Q: The target is GMP synthase [glutamine-hydrolyzing] subunit A from Methanobrevibacter smithii.

Target sequence: MTILVINNKGQYNHRIQRSLQYLKIPTELVPNTLSIEEIEAKNPIGLILGGGPSIEGAGNSEEYIKHFDIPILGICLGHQLIAKAYGGQIDTSNTESYAKVEINIVNDENLFSGLAPKMEVWSSHKDEVKSIPDDFEILANSNLCDVESFKHTEKDVYGIQFHPEVHHTPKGSTIFENFYEICKKRCNND

Starting minibinder: PPYKGMTAEELERLFMRAHNYMTEEEFKELLRQMGFTDKQIELLYKYMDSDPEDYEEFFEELYN

A: All the structures and changes in binding here are computed predictions, not measurements.

Q: The first trial is Asn20→Leu/Met22→Tyr. Binder Asn20 hydrogen-bonds to target Ser124 and His125, and Met22's backbone to target Gln11. Would this variant be a predicted improvement on the start?

A: No, probably a setback. No reliable pose emerges, so the new contacts are unknown. Losing asparagine's hydrogen bonds may hurt in this setting, but neither mutation is tested alone.

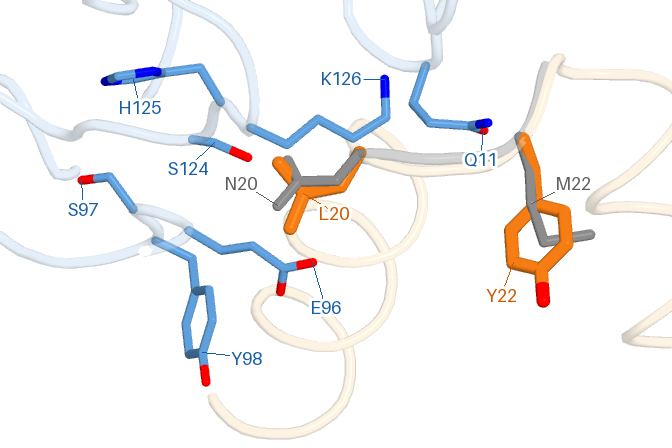
Asn20→Leu/Met22→Tyr, with old side chains gray, new ones orange, and target residues, including Gln11, Ser124 and His125, blue. Only one of the repeated predictions is pictured each time, with dashes for its possible hydrogen bonds; the description keeps to bonds found in a majority of the models.

Q: Binder Met16, on the first helix, rests against target Glu96 and Tyr98. Is predicted binding weaker or stronger with Met16→Phe?

A: Probably weaker, so the starting design stays. The ring meets target Tyr12, Trp122 and His168, and its backbone bonds to Ser124. These plausible aromatic contacts don't explain the result.

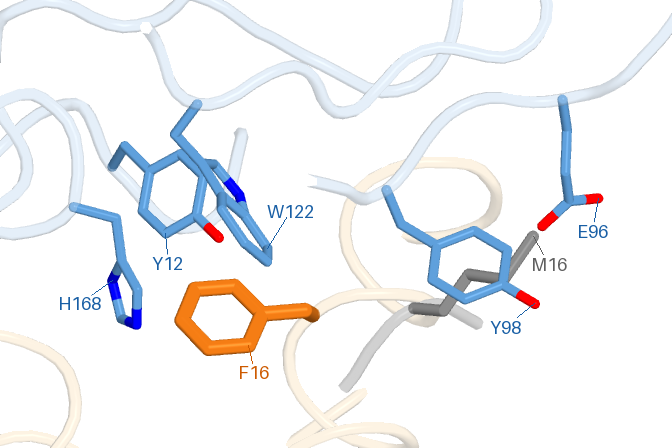
Met16→Phe among target Tyr12, Glu96, Tyr98, Trp122 and His168.

Q: Met16→Phe/Met48→Ile/Ser50→Gly also replaces binder Met48, which lies against target Gln11, and Ser50, which grazes target His168. Is the prediction stronger, weaker or unchanged?

A: Probably weaker. Phe16 finds the same aromatic neighbors, while Ile48 only brushes target Arg15, and Gly50 target Arg15 and His167. The additions apparently fail to rescue Phe16.

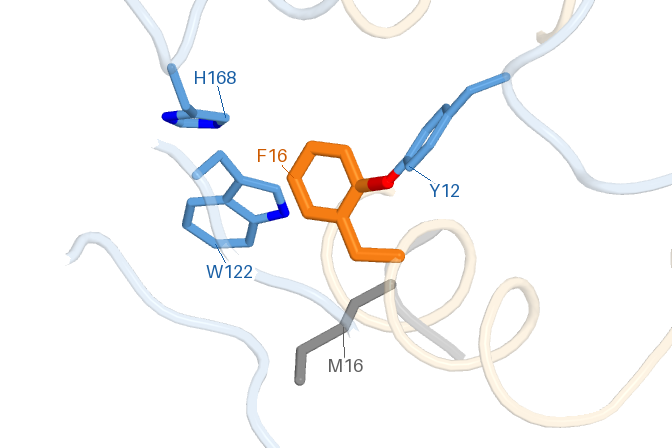
Met16→Phe near target Tyr12, Trp122 and His168, with the old binder overlaid on the new pose.

Q: Met16→Phe/His19→Asp/Met48→Ile includes binder His19, which sits against target Gln11 and Tyr12. Should we expect it to improve on the start?

A: Yes, a predicted improvement, and all three mutations carry forward. Asp19 keeps those neighbors and hydrogen-bonds to target Gln11's backbone. Phe16 nestles among target Tyr12, Tyr98, Trp122, Ser124, Val166 and His168, while Ile48 makes little contact. The earlier Phe16 variants point toward Asp19, whose carboxylate suits a backbone NH, though its effect isn't isolated.

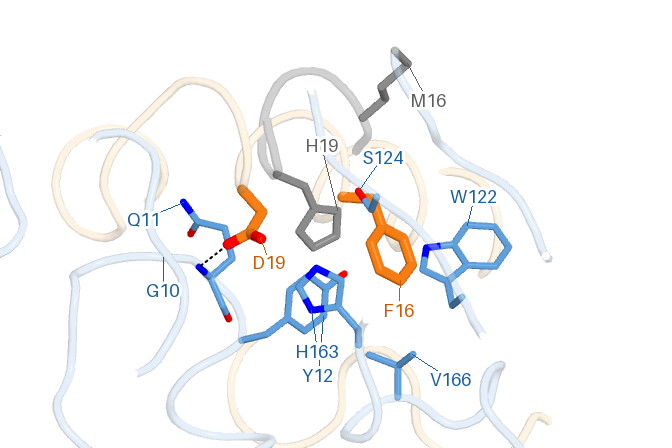
His19→Asp and Met16→Phe with target Gln11, Tyr12, Trp122, Ser124 and Val166.

Q: Binder Tyr45 and Met22's backbone both hydrogen-bond to target Gln11. Weaker or stronger with Met22→Tyr/Tyr45→Asn?

A: Predicted weaker than the best design so far. Tyr22 keeps the backbone bond, but Asn45 has no lasting target contact, and binder Thr23 also loses its bond to Gln11. Asparagine may be too short to replace tyrosine here.

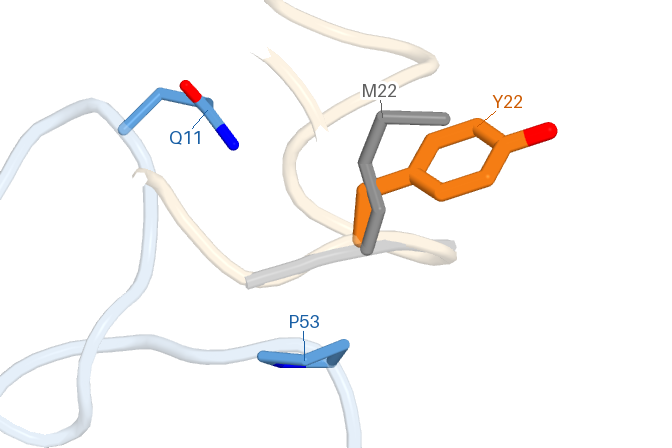
Met22→Tyr beside target Gln11 and Pro53.

Q: Phe16→Met/Met22→Leu changes the binder's ring in the aromatic pocket and its loop residue bonded to target Gln11. Stronger binder, weaker binder or no change?

A: No appreciable change is predicted, so neither is kept. Met16 fits against target Tyr12, Trp122 and Ser124, with backbone bonds to Tyr12 and Ser124, and Leu22 preserves the Gln11 bond. The pocket seems to accept either hydrophobic side chain.

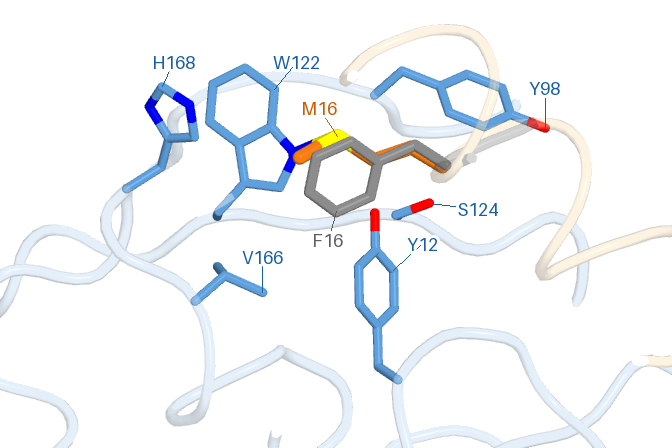
Phe16→Met among target Tyr12, Tyr98, Trp122 and His168.

Q: Binder Asn20 now hydrogen-bonds to target Tyr98 and Ser124, while Ser50 skims target Arg15 and His167. Would Asn20→Leu/Ser50→Gly improve the best design so far?

A: Yes, modelled binding improves, and both are kept. Leu20 lies against target Tyr98 and His125, and Gly50's backbone bonds to target Arg15. Leucine may suit those rings while glycine lets the loop settle. Each appeared earlier in a probable setback, so context seems to matter.

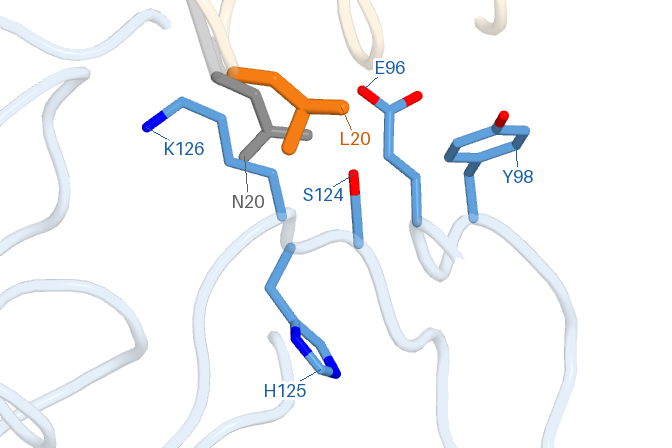
Asn20→Leu with target Glu96, Tyr98, Ser124, His125 and Lys126.

Q: Binder Tyr21 hydrogen-bonds to target Glu96 and leans on Lys126; Met22 still holds target Gln11 through its backbone. Weaker or stronger with Tyr21→His/Met22→Tyr?

A: Slightly stronger in the prediction, and both carry forward. His21 bonds to and packs against Glu96, Tyr22 retains the backbone bond, and binder Asp51 gains a salt bridge to target Arg18. The smaller ring may fit better beside Glu96, but the credit can't be divided.

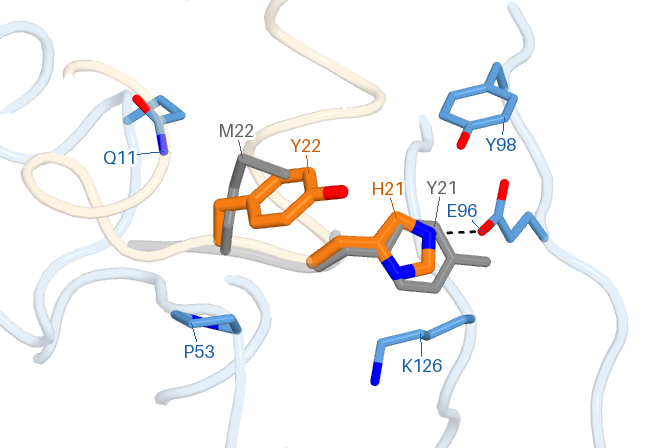
Tyr21→His/Met22→Tyr near target Gln11, Pro53, Glu96 and Lys126.

Q: Binder Asp49, in the third helix, touches target His14. Where does Asp49→Asn fall: stronger, weaker or unchanged?

A: About unchanged in computed binding, so aspartate stays. Asn49 lightly contacts target Gln11, His14, Arg15 and Arg18. The negative charge appears dispensable despite the nearby arginines.

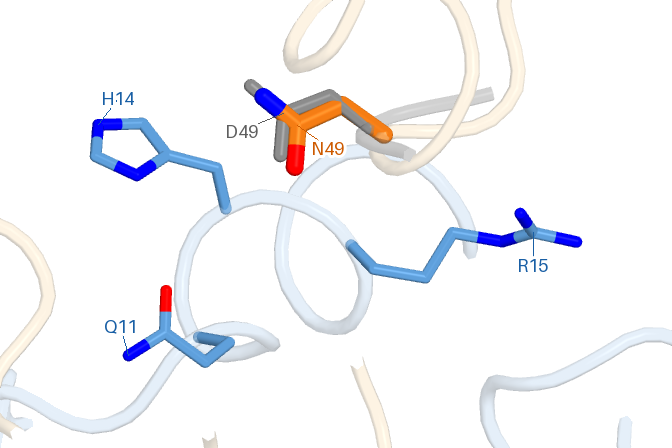
Asp49→Asn beside target Gln11, His14 and Arg15.

Q: Binder Phe15 rests on target Gln11, and Asp51 pairs with target Arg18. Would switching to Phe15→Met/Asp51→Tyr help?

A: No, it's a predicted lateral change and isn't kept. Met15 still meets Gln11, and Tyr51 lies against Arg18. Packing a ring against arginine might offset the lost salt bridge.

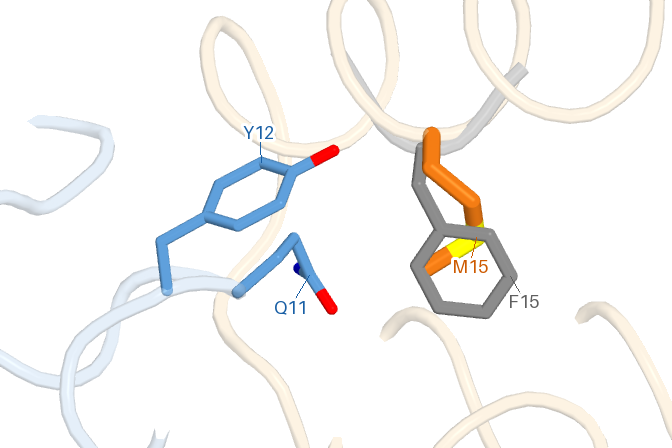
Phe15→Met next to target Gln11 and Tyr12.

Q: Binder His21 bonds to target Glu96, Glu24 to target Lys9 backbone to backbone, and Asp49 touches target His14. Weaker or stronger with His21→Asp/Glu24→Asn/Asp49→Ser?

A: Weaker, by prediction. Asp21 forms a salt bridge with target Lys126 but gives up Glu96, Asn24 keeps the backbone bond, and Ser49 makes only glancing contacts. Binder Leu20 also loses packing against target Glu96 and Tyr98. Repulsion between Asp21 and Glu96 could contribute, as could the smaller residue at 49.

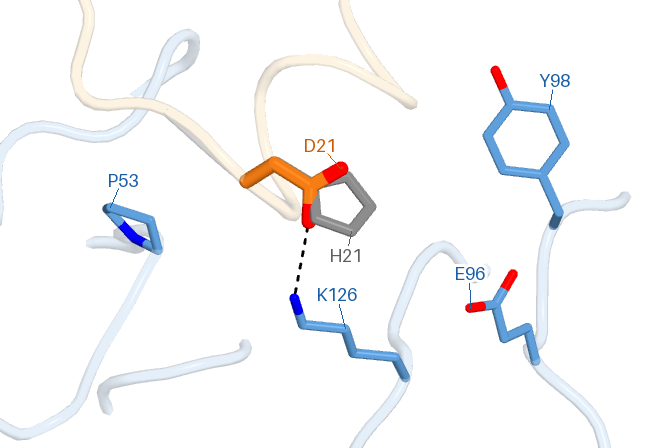
His21→Asp with target Pro53, Glu96, Tyr98 and Lys126.

Q: Binder Pro52, in a loop, just reaches the target's Arg18 and Tyr22, while Glu61, in the fourth helix, has no persistent contact. Would Pro52→Tyr/Glu61→Asp be an upgrade?

A: Yes, a computed improvement, and both are adopted. Neither new residue holds on to the target, so their contacts don't explain it. Elsewhere, binder Glu12 gains a hydrogen bond to target His167, and Asp49 eases off target His14.

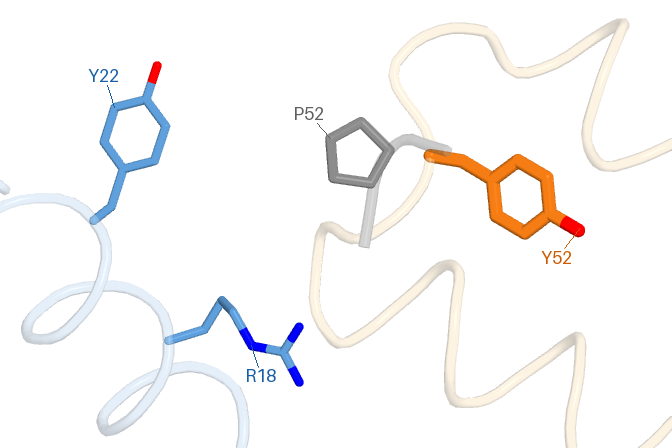
Pro52→Tyr near the target's Arg18 and Tyr22.

Q: Binder Asp49 now only grazes target His14, Arg15 and Arg18. Does Asp49→Gly count as stronger, weaker or no change?

A: A weaker binder is predicted. Gly49 still brushes the arginines, but binder Arg17 and Leu20 lose packing against target Tyr98, and Ala18 against target Gln11. Glycine may loosen the third helix and unsettle the wider interface.

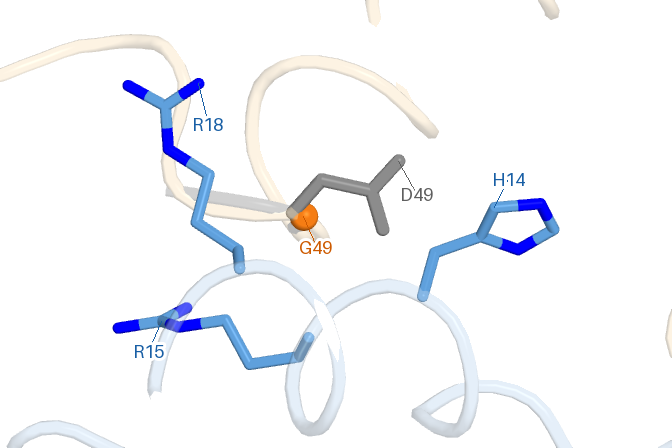
Asp49→Gly beside target His14, Arg15 and Arg18.

Q: Binder Arg13 makes faint contact with target Tyr98 and Trp122. Weaker or stronger with Arg13→Phe?

A: Slightly stronger as modelled, making it the best design so far. Phe13 settles against Tyr98, probably offering that ring a better packing surface than flexible, charged arginine does.

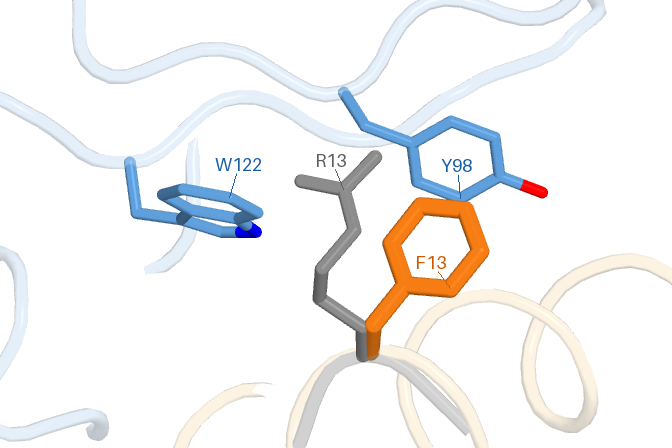
Arg13→Phe with target Tyr98 and Trp122.

Q: In this design binder Asp49 rests on target His14, and Tyr55 has no regular target partner. Would Asp49→Asn/Tyr55→Arg improve things?

A: No, predicted binding is about level, so both are left out. Asn49 keeps the His14 contact, and Arg55 scarcely reaches target His167. Again, an amide seems able to stand in for the acid at 49.

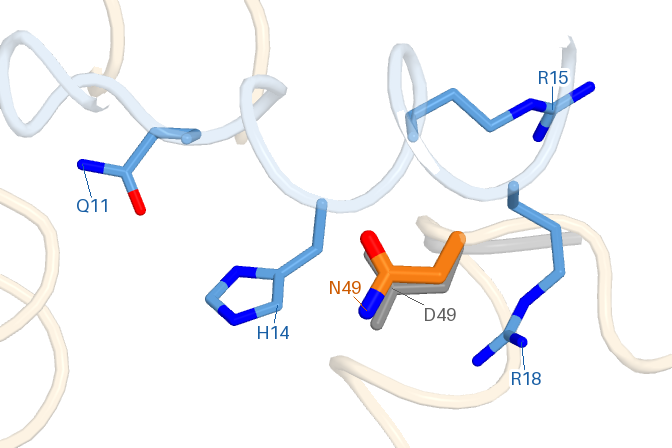
Asp49→Asn among target Gln11, His14, Arg15 and Arg18.

Q: Binder Glu24 shares a backbone hydrogen bond with target Lys9. Weaker or stronger with Glu24→Gln?

A: Neither, in the prediction, and glutamate stays. Gln24 makes the same bond, which likely explains the tolerance: it needs no side-chain charge.

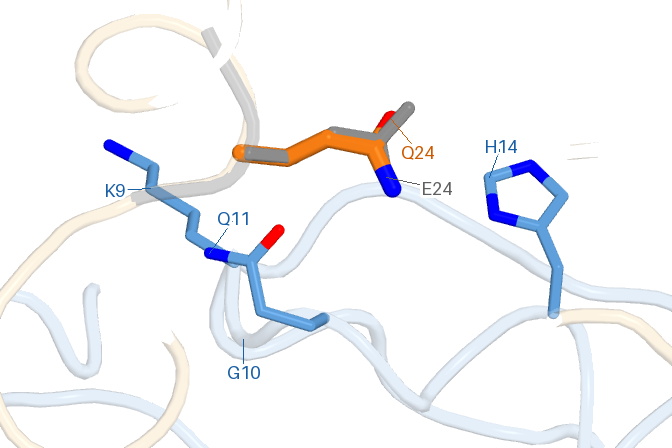
Glu24→Gln near target Lys9, Gly10, Gln11 and His14.

Q: Binder Phe15 now skims target Gln11 and Tyr12, and Gly50 skims target Arg15. Is Phe15→Tyr/Gly50→Ala stronger, weaker or unchanged?

A: Predicted far weaker, so it is dropped. Tyr15 hydrogen-bonds to target His14 and, through its backbone, Gln11, while Ala50 brushes the target's Arg18 and Tyr22. Binder Glu12 loses its bonds to target His167 and His168. The added hydroxyl may shift the first helix, or alanine may strain the loop; the trial can't separate them.

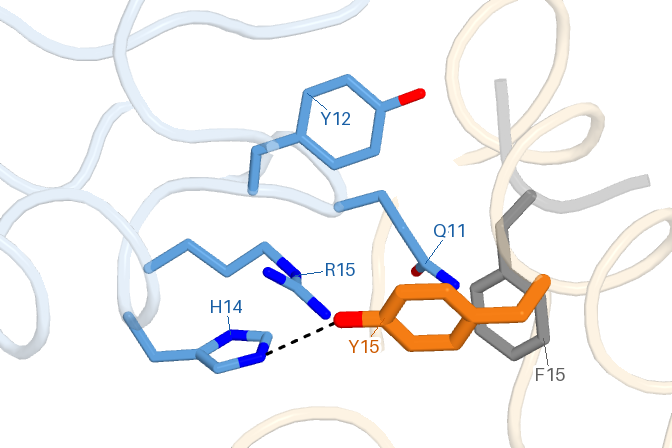
Phe15→Tyr with target Gln11, Tyr12, His14 and Arg15.

Q: Which design is best overall?

A: The one carrying Arg13→Phe/Met16→Phe/His19→Asp/Asn20→Leu/Tyr21→His/Met22→Tyr/Met48→Ile/Ser50→Gly/Pro52→Tyr/Glu61→Asp. It is predicted to bind far better than the start, with a confidently modelled interface.

Final sequence: PPYKGMTAEELEFLFFRADLHYTEEEFKELLRQMGFTDKQIELLYKYIDGDYEDYEEFFEDLYN

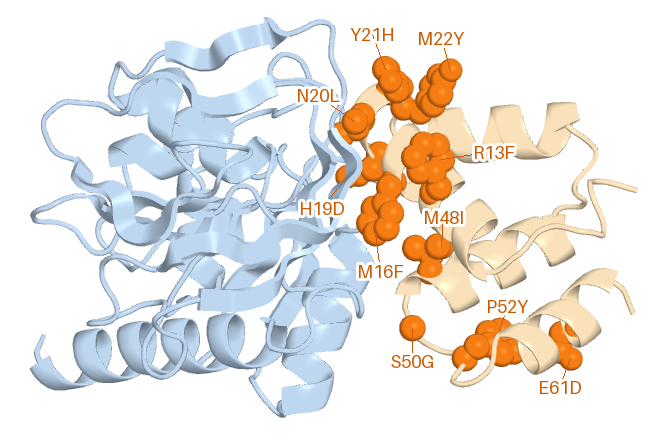
The final complex, with the target pale blue, the binder pale orange and side chains that differ from the start as orange spheres.

Q: What does this target want from a binder?

A: The predictions favor a first helix that presents hydrophobic side chains to the target's rings: Phe13 on Tyr98, phenylalanine or perhaps methionine at 16 by Tyr12 and Trp122, and Leu20 by Tyr98 and His125. Polar binder residues flank them, with Glu12 bonding to target His167 and His168, and Arg17 and His21 to target Glu96.

Target Gln11 is a hub, held by binder Asp19, Tyr45 and the backbone at 22 and 23. Binder positions 24 and 48 add backbone bonds to target Lys9 and Arg15, respectively, and Asp51 pairs with target Arg18. Charge looks optional at binder positions 24, 49 and 51.

In the binder, the predictions disfavor glycine at 49. Less certainly, because these mutations come in combinations, they also argue against shortening Tyr45, placing an acid at 21, and pairing Tyr15 with Ala50.